User: The target is an SH3 domain-containing protein from Actinomycetes, possibly a single domain of it.

Target sequence: MAGSRVSRKVLRTVGMSLAAVGLAAGANLVTATAGSAAAAISCSGWGHSNKDAGEGYSKGTYALKTGPYAACGNVGGGQTYSGTHLYYHCYVINDYGNSWTYARIDGSSAAGWFSDDNLDDGGALAPC

Starting minibinder: DVEKKRKALVKEMLEFVLEELRKEEDLPPKDRAEMITAMKKLLNEILTTDMTSEEAEEKFEEKFGPFEDKVTKSFMDEITKEFKELLEKLEKL

Folding the sequences together gives this model.
Amino acid sequence: MAGSRVSRKVLRTVGMSLAAVGLAAGANLVTATAGSAAAAISCSGWGHSNKDAGEGYSKGTYALKTGPYAACGNVGGGQTYSGTHLYYHCYVINDYGNSWTYARIDGSSAAGWFSDDNLDDGGALAPC
Amino acid sequence: DVEKKRKALVKEMLEFVLEELRKEEDLPPKDRAEMITAMKKLLNEILTTDMTSEEAEEKFEEKFGPFEDKVTKSFMDEITKEFKELLEKLEKL
């Protein structure tokens, strides 16, 4: 079960993809608990290592994240702007199929996950 | 210097692929992940090994040919064109 829909690039009708799911255990609100909400996202526990995997520049105002998803929290001191220089360590692919680079801001100890879409060169080439 | 220019060209190709993949709205996450991984691996091999342009083209076809039925023809045409242009630019360095 996958959801897709939305936009429509092309009017291809069909293969709408949708994400489904867990399985229905009757959740009361709290049981459903957060657990249900975290079906595909984990903001911690992603391994990384400094593979000296290159460097690049942020395309704009973004933040280093605690995990490789936009919904994860911001790393302190991890704000970027257009042209902020980053040193790359390695990349992962998240559960949505999007690649994220673990990187450190030049001149700072701030390090975290950054969407490859927001890097001027597509991010690290070496996997974590 | 030459190595810096090679890295820049490879990174331009990677950024282009990521941009074009975002336009493939019907591509399942697993297939998207496979294509990103394959492209990053191939580009890294181009930078770190003694691969000829002929070998690189063969590997590109081997790795991306199977996706022809999973992406639009426009995507395959654009990515193939840009990859061949990358190889031409790398040869001129």

Where is the site?

Reply: It spans target strands and loops. Binder helix 1 lies along the target's Asp116 to Leu125 stretch, while helix 2 reaches target Tyr91, Ile93 and Tyr96. All structures and binding outcomes here are computed, not measured. Each round tests swaps on the incumbent, the best binder so far.

User: Does Lys40Arg retain, exceed or fall short of the starting binding?

Reply: It is predicted to fall far short. On helix 2, Lys40 rests against target Tyr91 and Leu125, pairs with Asp116 and hydrogen-bonds to the Gly122 and Ala124 backbone. The arginine variant cannot be placed reliably, leaving the cause unclear.

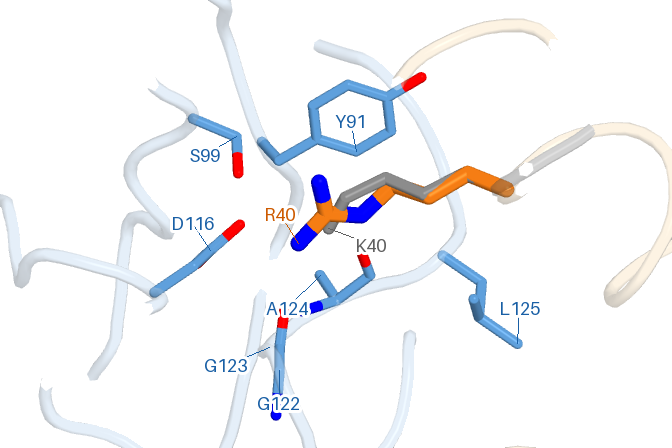
Lys40Arg is overlaid on the earlier pose, old side chain gray and new orange, with target residues including Tyr91 and Asp116 blue. Here and below, any dashes link polar atoms that lie close in one sampled model; the discussion ignores those that don't recur across predictions.

User: What is the expected outcome of Lys7Arg?

Reply: Probably improved binding, making this the incumbent. Neither side chain on helix 1 holds a steady target contact. The binder shifts and its Lys11 loses a hydrogen bond to the target Gly123 backbone, so contacts don't explain the gain.

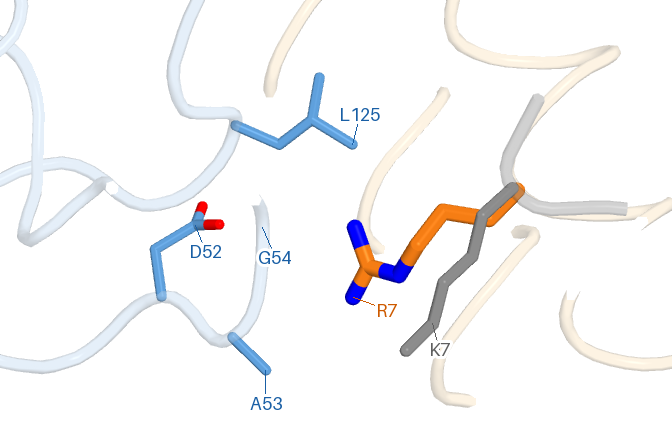
Lys7Arg appears with target Asp52, Gly54 and Leu125.

User: Could Val10Arg with Glu25Asp weaken the interaction?

Reply: Yes, a large loss is predicted. Val10 on helix 1 grazes target Leu125, whereas arginine finds no lasting partner. Loop position 25 has none either way. The pose shifts, and neither swap can be blamed separately.

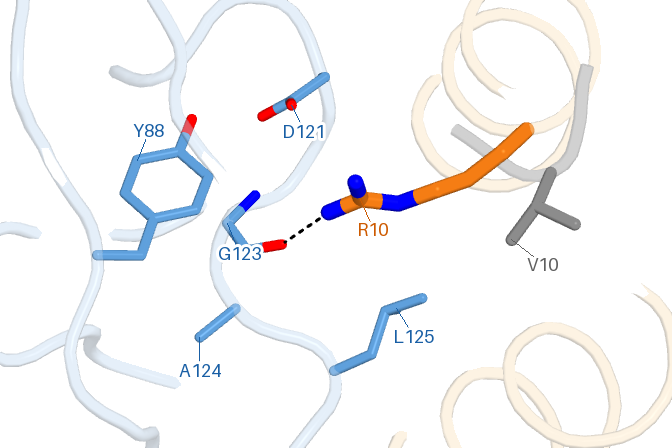
Val10Arg appears with target Tyr88, Asp121 and Leu125.

User: How does Glu25Trp with Lys40Arg compare with the incumbent?

Reply: It roughly retains predicted binding, so the incumbent stays. Trp25 has no steady partner. Arg40 keeps lysine's contacts and adds a hydrogen bond to target Ser99, while binder Lys11 regains target Gly123. Arginine at 40 thus seems tolerable in some backgrounds.

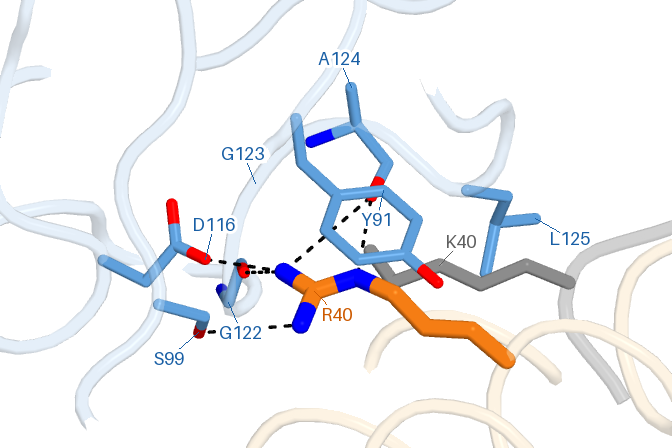
Lys40Arg is shown with target Tyr91, Ser99 and Asp116.

User: What should I expect from Glu25His?

Reply: Probably much diminished binding. The pose shifts, but neither loop residue steadily touches the target, so the loss is unexplained.

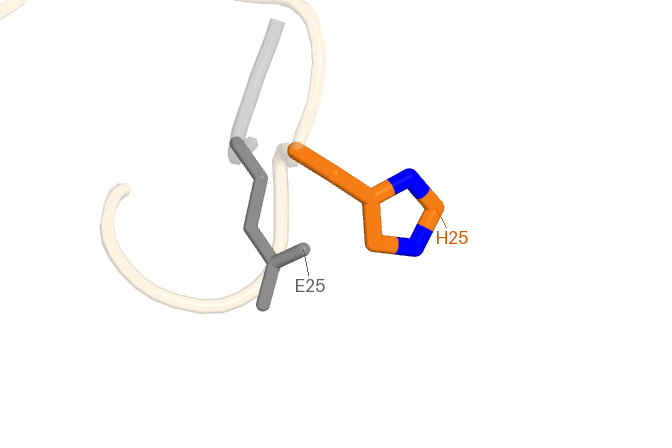
Glu25His is overlaid on the new pose, with no target residue close enough to draw.

User: Could Leu14Phe weaken binding?

Reply: Yes, it is expected to weaken it greatly. Leu14 on helix 1 lies against target Gly122; phenylalanine instead meets target Tyr91 and Pro127 in a different pose. The ring may be too bulky for that close approach to the backbone.

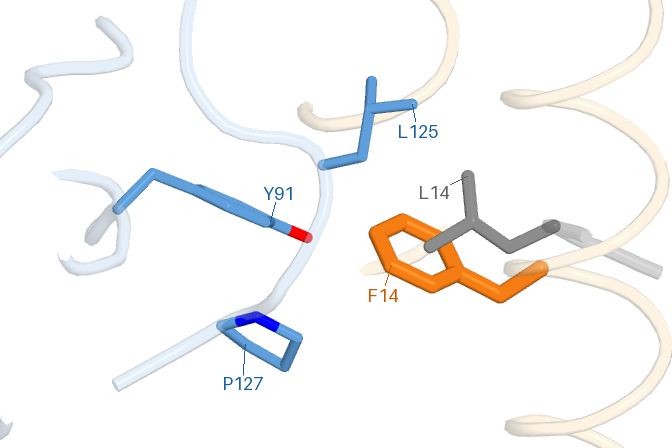
Leu14Phe appears with target Tyr91, Leu125 and Pro127.

User: Does Lys11Ala match, exceed or trail the incumbent?

Reply: It trails far behind in predicted binding. Lys11 on helix 1 forms a salt bridge with target Asp121 and a hydrogen bond to the target Glu55 backbone. Alanine still touches Asp121 but supplies neither bond, which plausibly explains the drop.

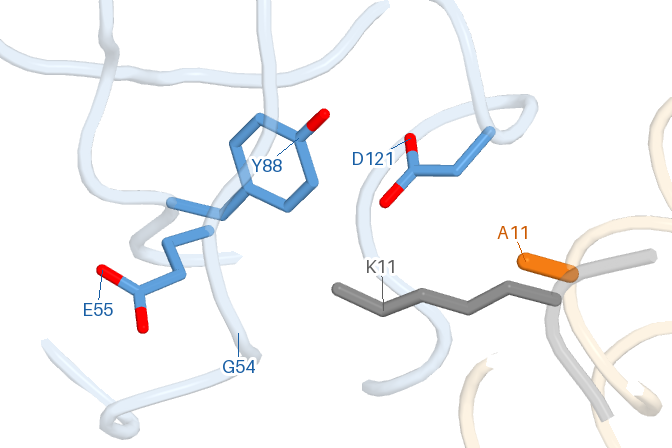
Lys11Ala is shown with target Glu55 and Asp121.

User: What is the expected outcome of Ala33Leu?

Reply: Probably much weaker binding. Ala33 on helix 2 nestles against target Ile93, which leucine only brushes after the binder shifts. A small side chain may let the helix sit closer.

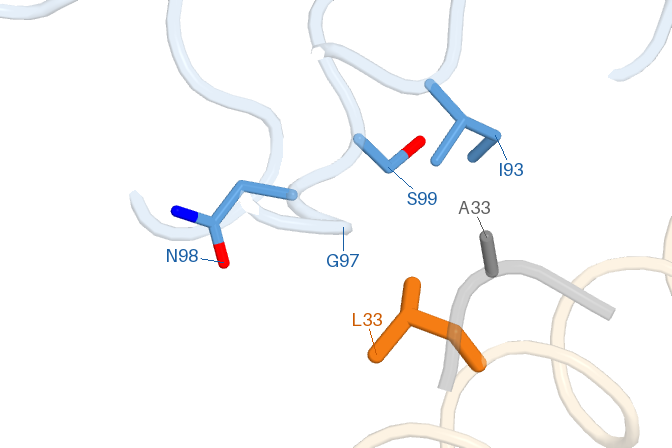
Ala33Leu appears with target Ile93 and Gly97.

User: Could Leu18Trp with Thr37Tyr weaken the interaction?

Reply: Yes, severely, by prediction. On helix 1, Trp18 keeps leucine's contact with target Gly122 and adds Asp116 and Asp117. On helix 2, Tyr37 presses against target Tyr91 and Ile93, which threonine only skims. Binder Lys11, Lys40 and Leu43 also gain contacts, so a fuller interface is no guarantee of improvement.

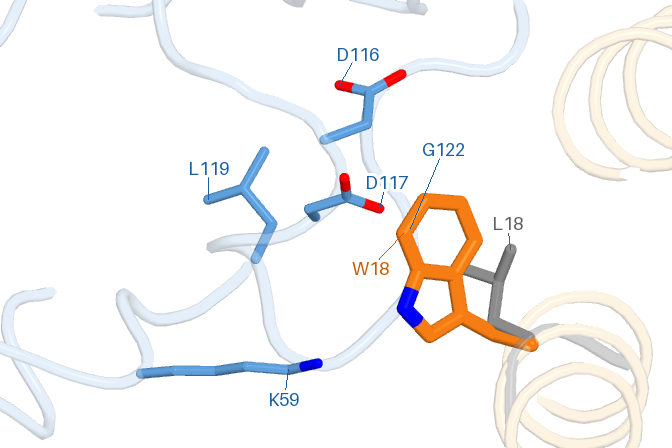
Leu18Trp is shown with target Asp116, Asp117 and Gly122.

User: Where does Leu14Val with Glu25Pro stand against the incumbent?

Reply: Its computed binding falls far short. Valine still meets target Gly122, position 25 stays unengaged, and binder Leu18 gains target Asp116. Contacts don't explain this, though valine suits helices poorly and proline could strain the loop.

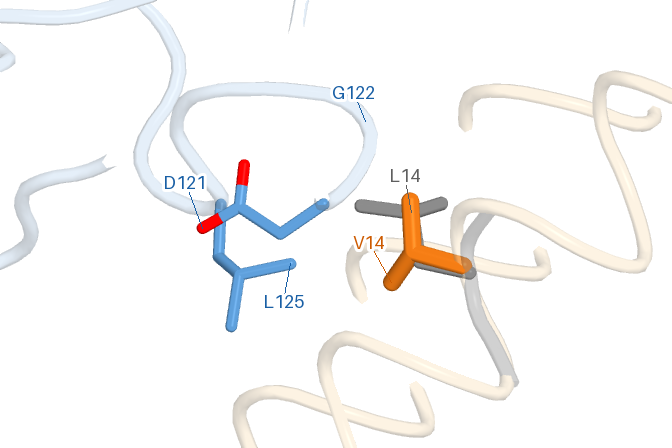
Leu14Val appears with target Asp121, Gly122 and Leu125.

User: What is expected of Leu18Ile?

Reply: Probably a large loss of binding. Leucine sits against target Gly122, while isoleucine scarcely reaches it. Branching nearer the backbone may spoil the fit despite the equal size.

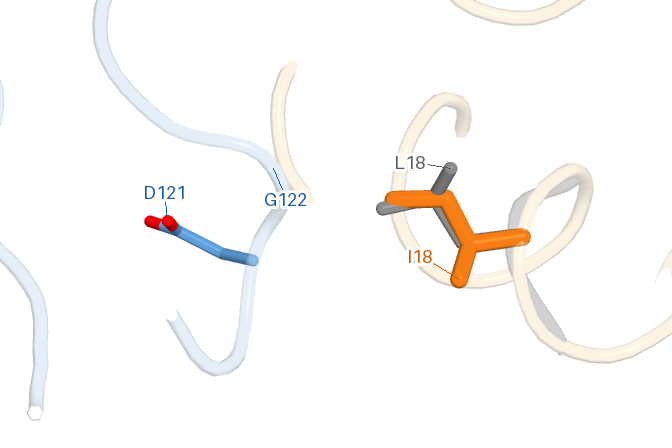
Leu18Ile is shown with target Asp121 and Gly122.

User: Could Ala33Thr weaken binding?

Reply: Yes, weaker binding is predicted. Threonine keeps alanine's contact with target Ile93, but the pose shifts. Added bulk again seems unwelcome, and a hydroxyl offers little to a hydrophobic partner.

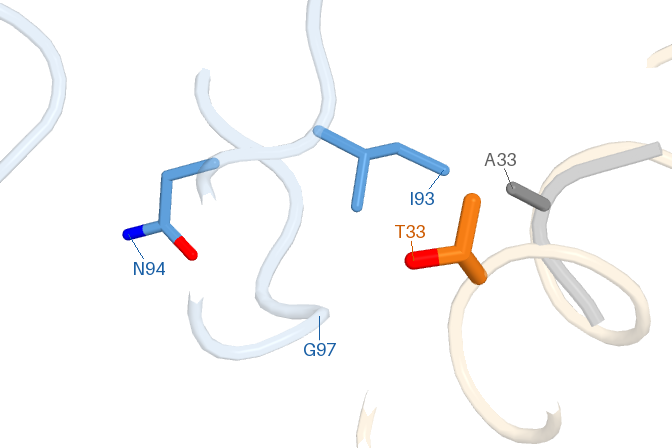
Ala33Thr appears with target Ile93, Asn94 and Gly97.

User: Does Lys11Val retain, exceed or fall short of the incumbent's binding?

Reply: It is predicted to fall far short. No dependable pose emerges, so one can only infer that lysine's bonds to target Asp121 and Glu55 are missed.

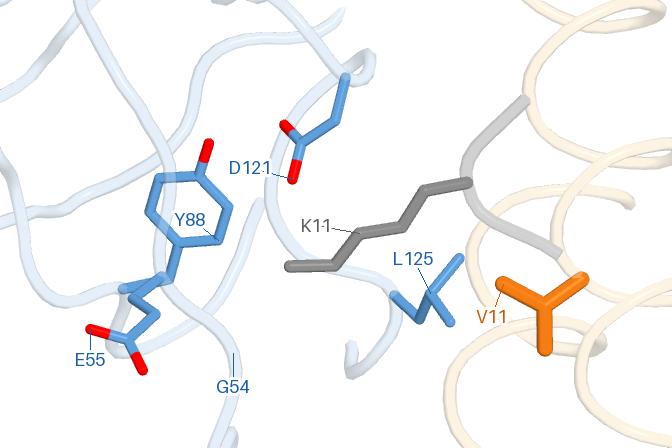
Lys11Val is overlaid on the earlier pose near target Glu55 and Asp121.

User: What is the expected outcome of Glu25Thr with Ala33Leu?

Reply: Probably much diminished binding. Position 25 still lacks a steady partner, and leucine maintains contact with target Ile93 in a shifted pose. This echoes Ala33Leu alone, though the loop swap may contribute.

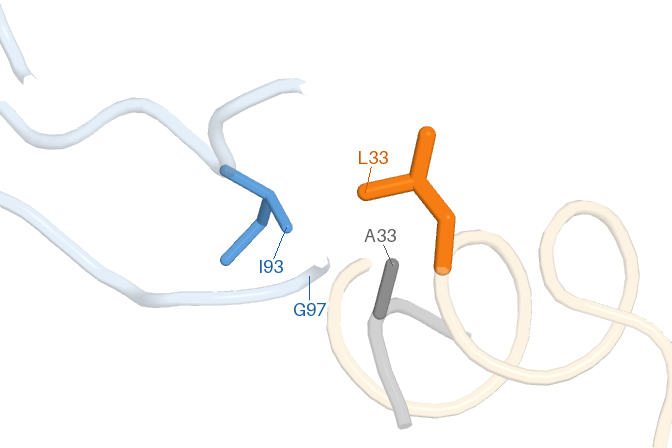
Ala33Leu is shown with target Ile93 and Gly97.

User: Could Glu15Arg weaken the interaction?

Reply: Unlikely; it is predicted to strengthen it, and joins Arg7 in the incumbent. This helix 1 position loses its salt bridge to target Lys59 but still touches target Asp121, in a different pose. Positive charge may suit that acidic loop better.

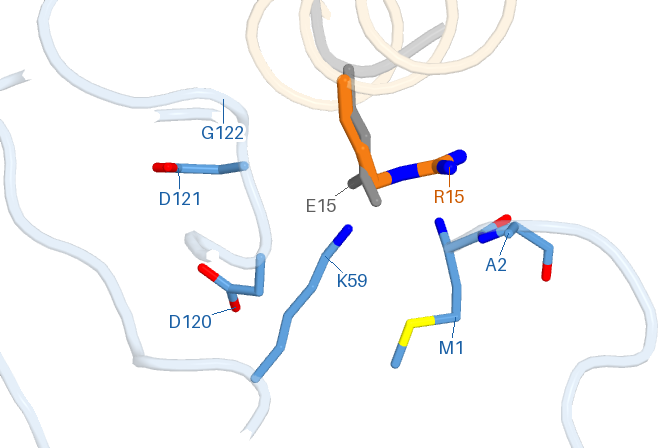
Glu15Arg appears with target Lys59, Asp120 and Asp121.

User: How does Lys11Met compare with this incumbent?

Reply: Its predicted binding falls short. Methionine preserves packing against target Asp121 and Leu125 but loses lysine's Asp121 salt bridge and the Gly123 backbone hydrogen bond present in this incumbent. Binder Arg7 gains a salt bridge to target Asp52, apparently too little compensation.

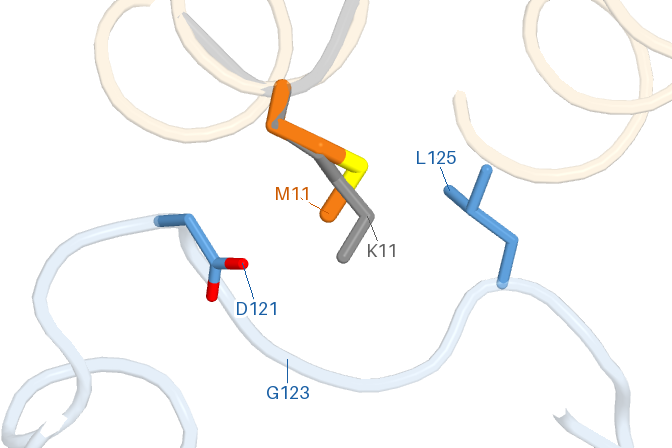
Lys11Met is shown with target Asp121, Gly123 and Leu125.

User: What should I expect from Lys73Pro?

Reply: Probably far weaker binding. Neither residue steadily contacts the target, yet the pose changes. Proline may disrupt helix 4, where it sits, and disturb the fold supporting the interface.

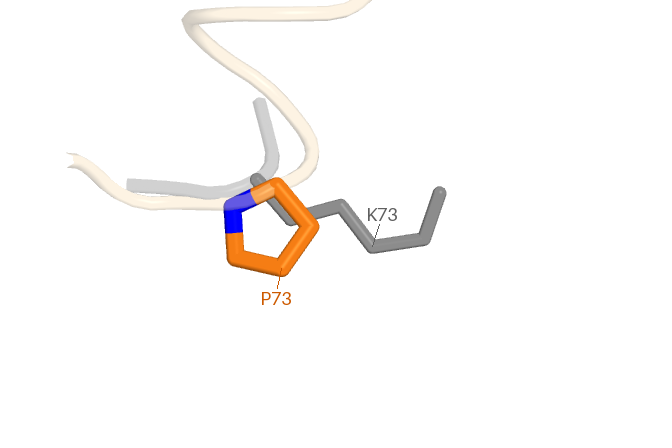
Lys73Pro is overlaid on the new pose, with no target residue near enough to show.

User: Could Pro29Leu weaken binding?

Reply: Yes, a steep drop is predicted. Both residues lie against target Tyr96, but the binder docks differently. Proline's rigid ring may shape helix 2 and fit the aromatic partner better.

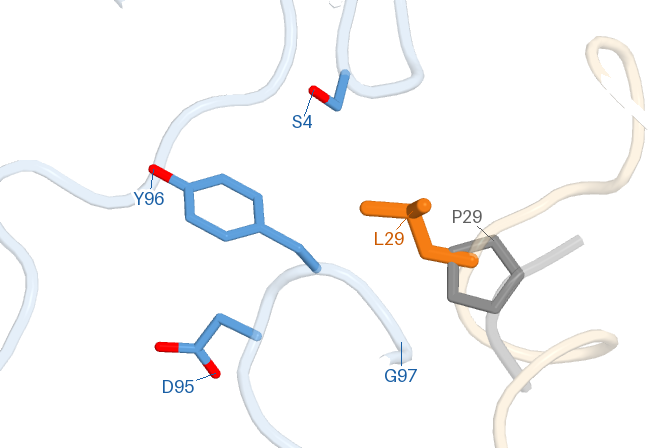
Pro29Leu appears with target Asp95, Tyr96 and Gly97.

User: Does Lys11Gly with Asn44Leu retain, exceed or fall short of the incumbent's binding?

Reply: It is predicted to exceed it, and both swaps are kept. Glycine gives up lysine's bonds to target Asp121 and the Gly123 backbone, only grazing Asp121, but binder Arg7 takes them over. On helix 2, Leu44 replaces a polar neighbour of target Leu125 with a hydrophobic one. Either change could help; neither is tested alone.

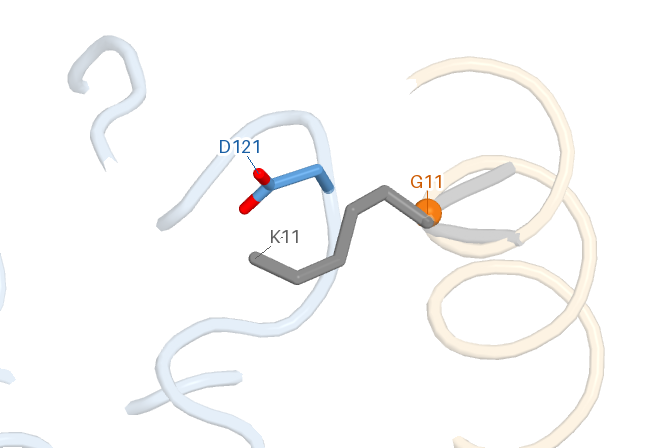
Lys11Gly is shown with target Asp121.

User: Which design comes out best overall?

Reply: The one carrying Lys7Arg, Lys11Gly, Glu15Arg and Asn44Leu: DVEKKRRALVGEMLRFVLEELRKEEDLPPKDRAEMITAMKKLLLEILTTDMTSEEAEEKFEEKFGPFEDKVTKSFMDEITKEFKELLEKLEKL

Its predicted binding is far better than the starting design's, and its interface is modelled with confidence.

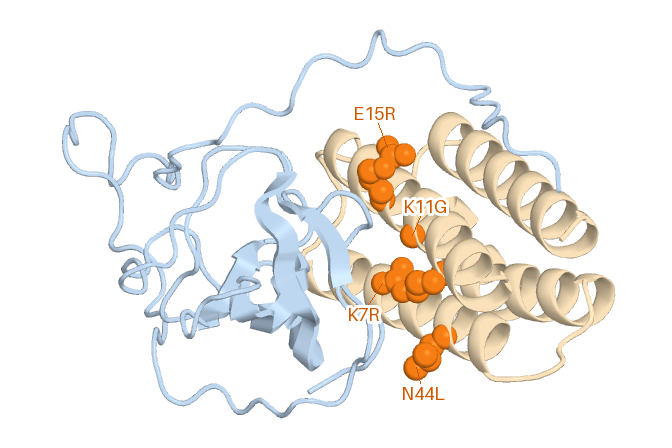
The final complex shows the target pale blue, the binder pale orange and the changed side chains as orange spheres.

User: What does this target want from a binder?

Reply: The predictions favor positive side chains facing its acidic loop. On helix 1, Arg7 bonds to target Asp121 and the Gly123 backbone, Arg15 to the target Asp120 backbone, and Arg22 to target Asp117. On helix 2, Lys40 engages target Asp116 and nearby backbone, and arginine shows no advantage there.

They also favor closely fitted nonpolar residues: binder Leu14 and Leu18 against target Gly122, Pro29 against target Tyr96, and small Ala33 against target Ile93. Binder Ile36 also meets Ile93, while Leu43 and Leu44 cover target Leu125, although positions 22, 36 and 43 are never varied.

They argue against enlarging binder position 33, reshaping the leucines at 14 and 18, or putting proline in helix 4, and replacing Glu25 shows no benefit. Removing Lys11 is favored only as glycine alongside Leu44, where Arg7 inherits its bonds.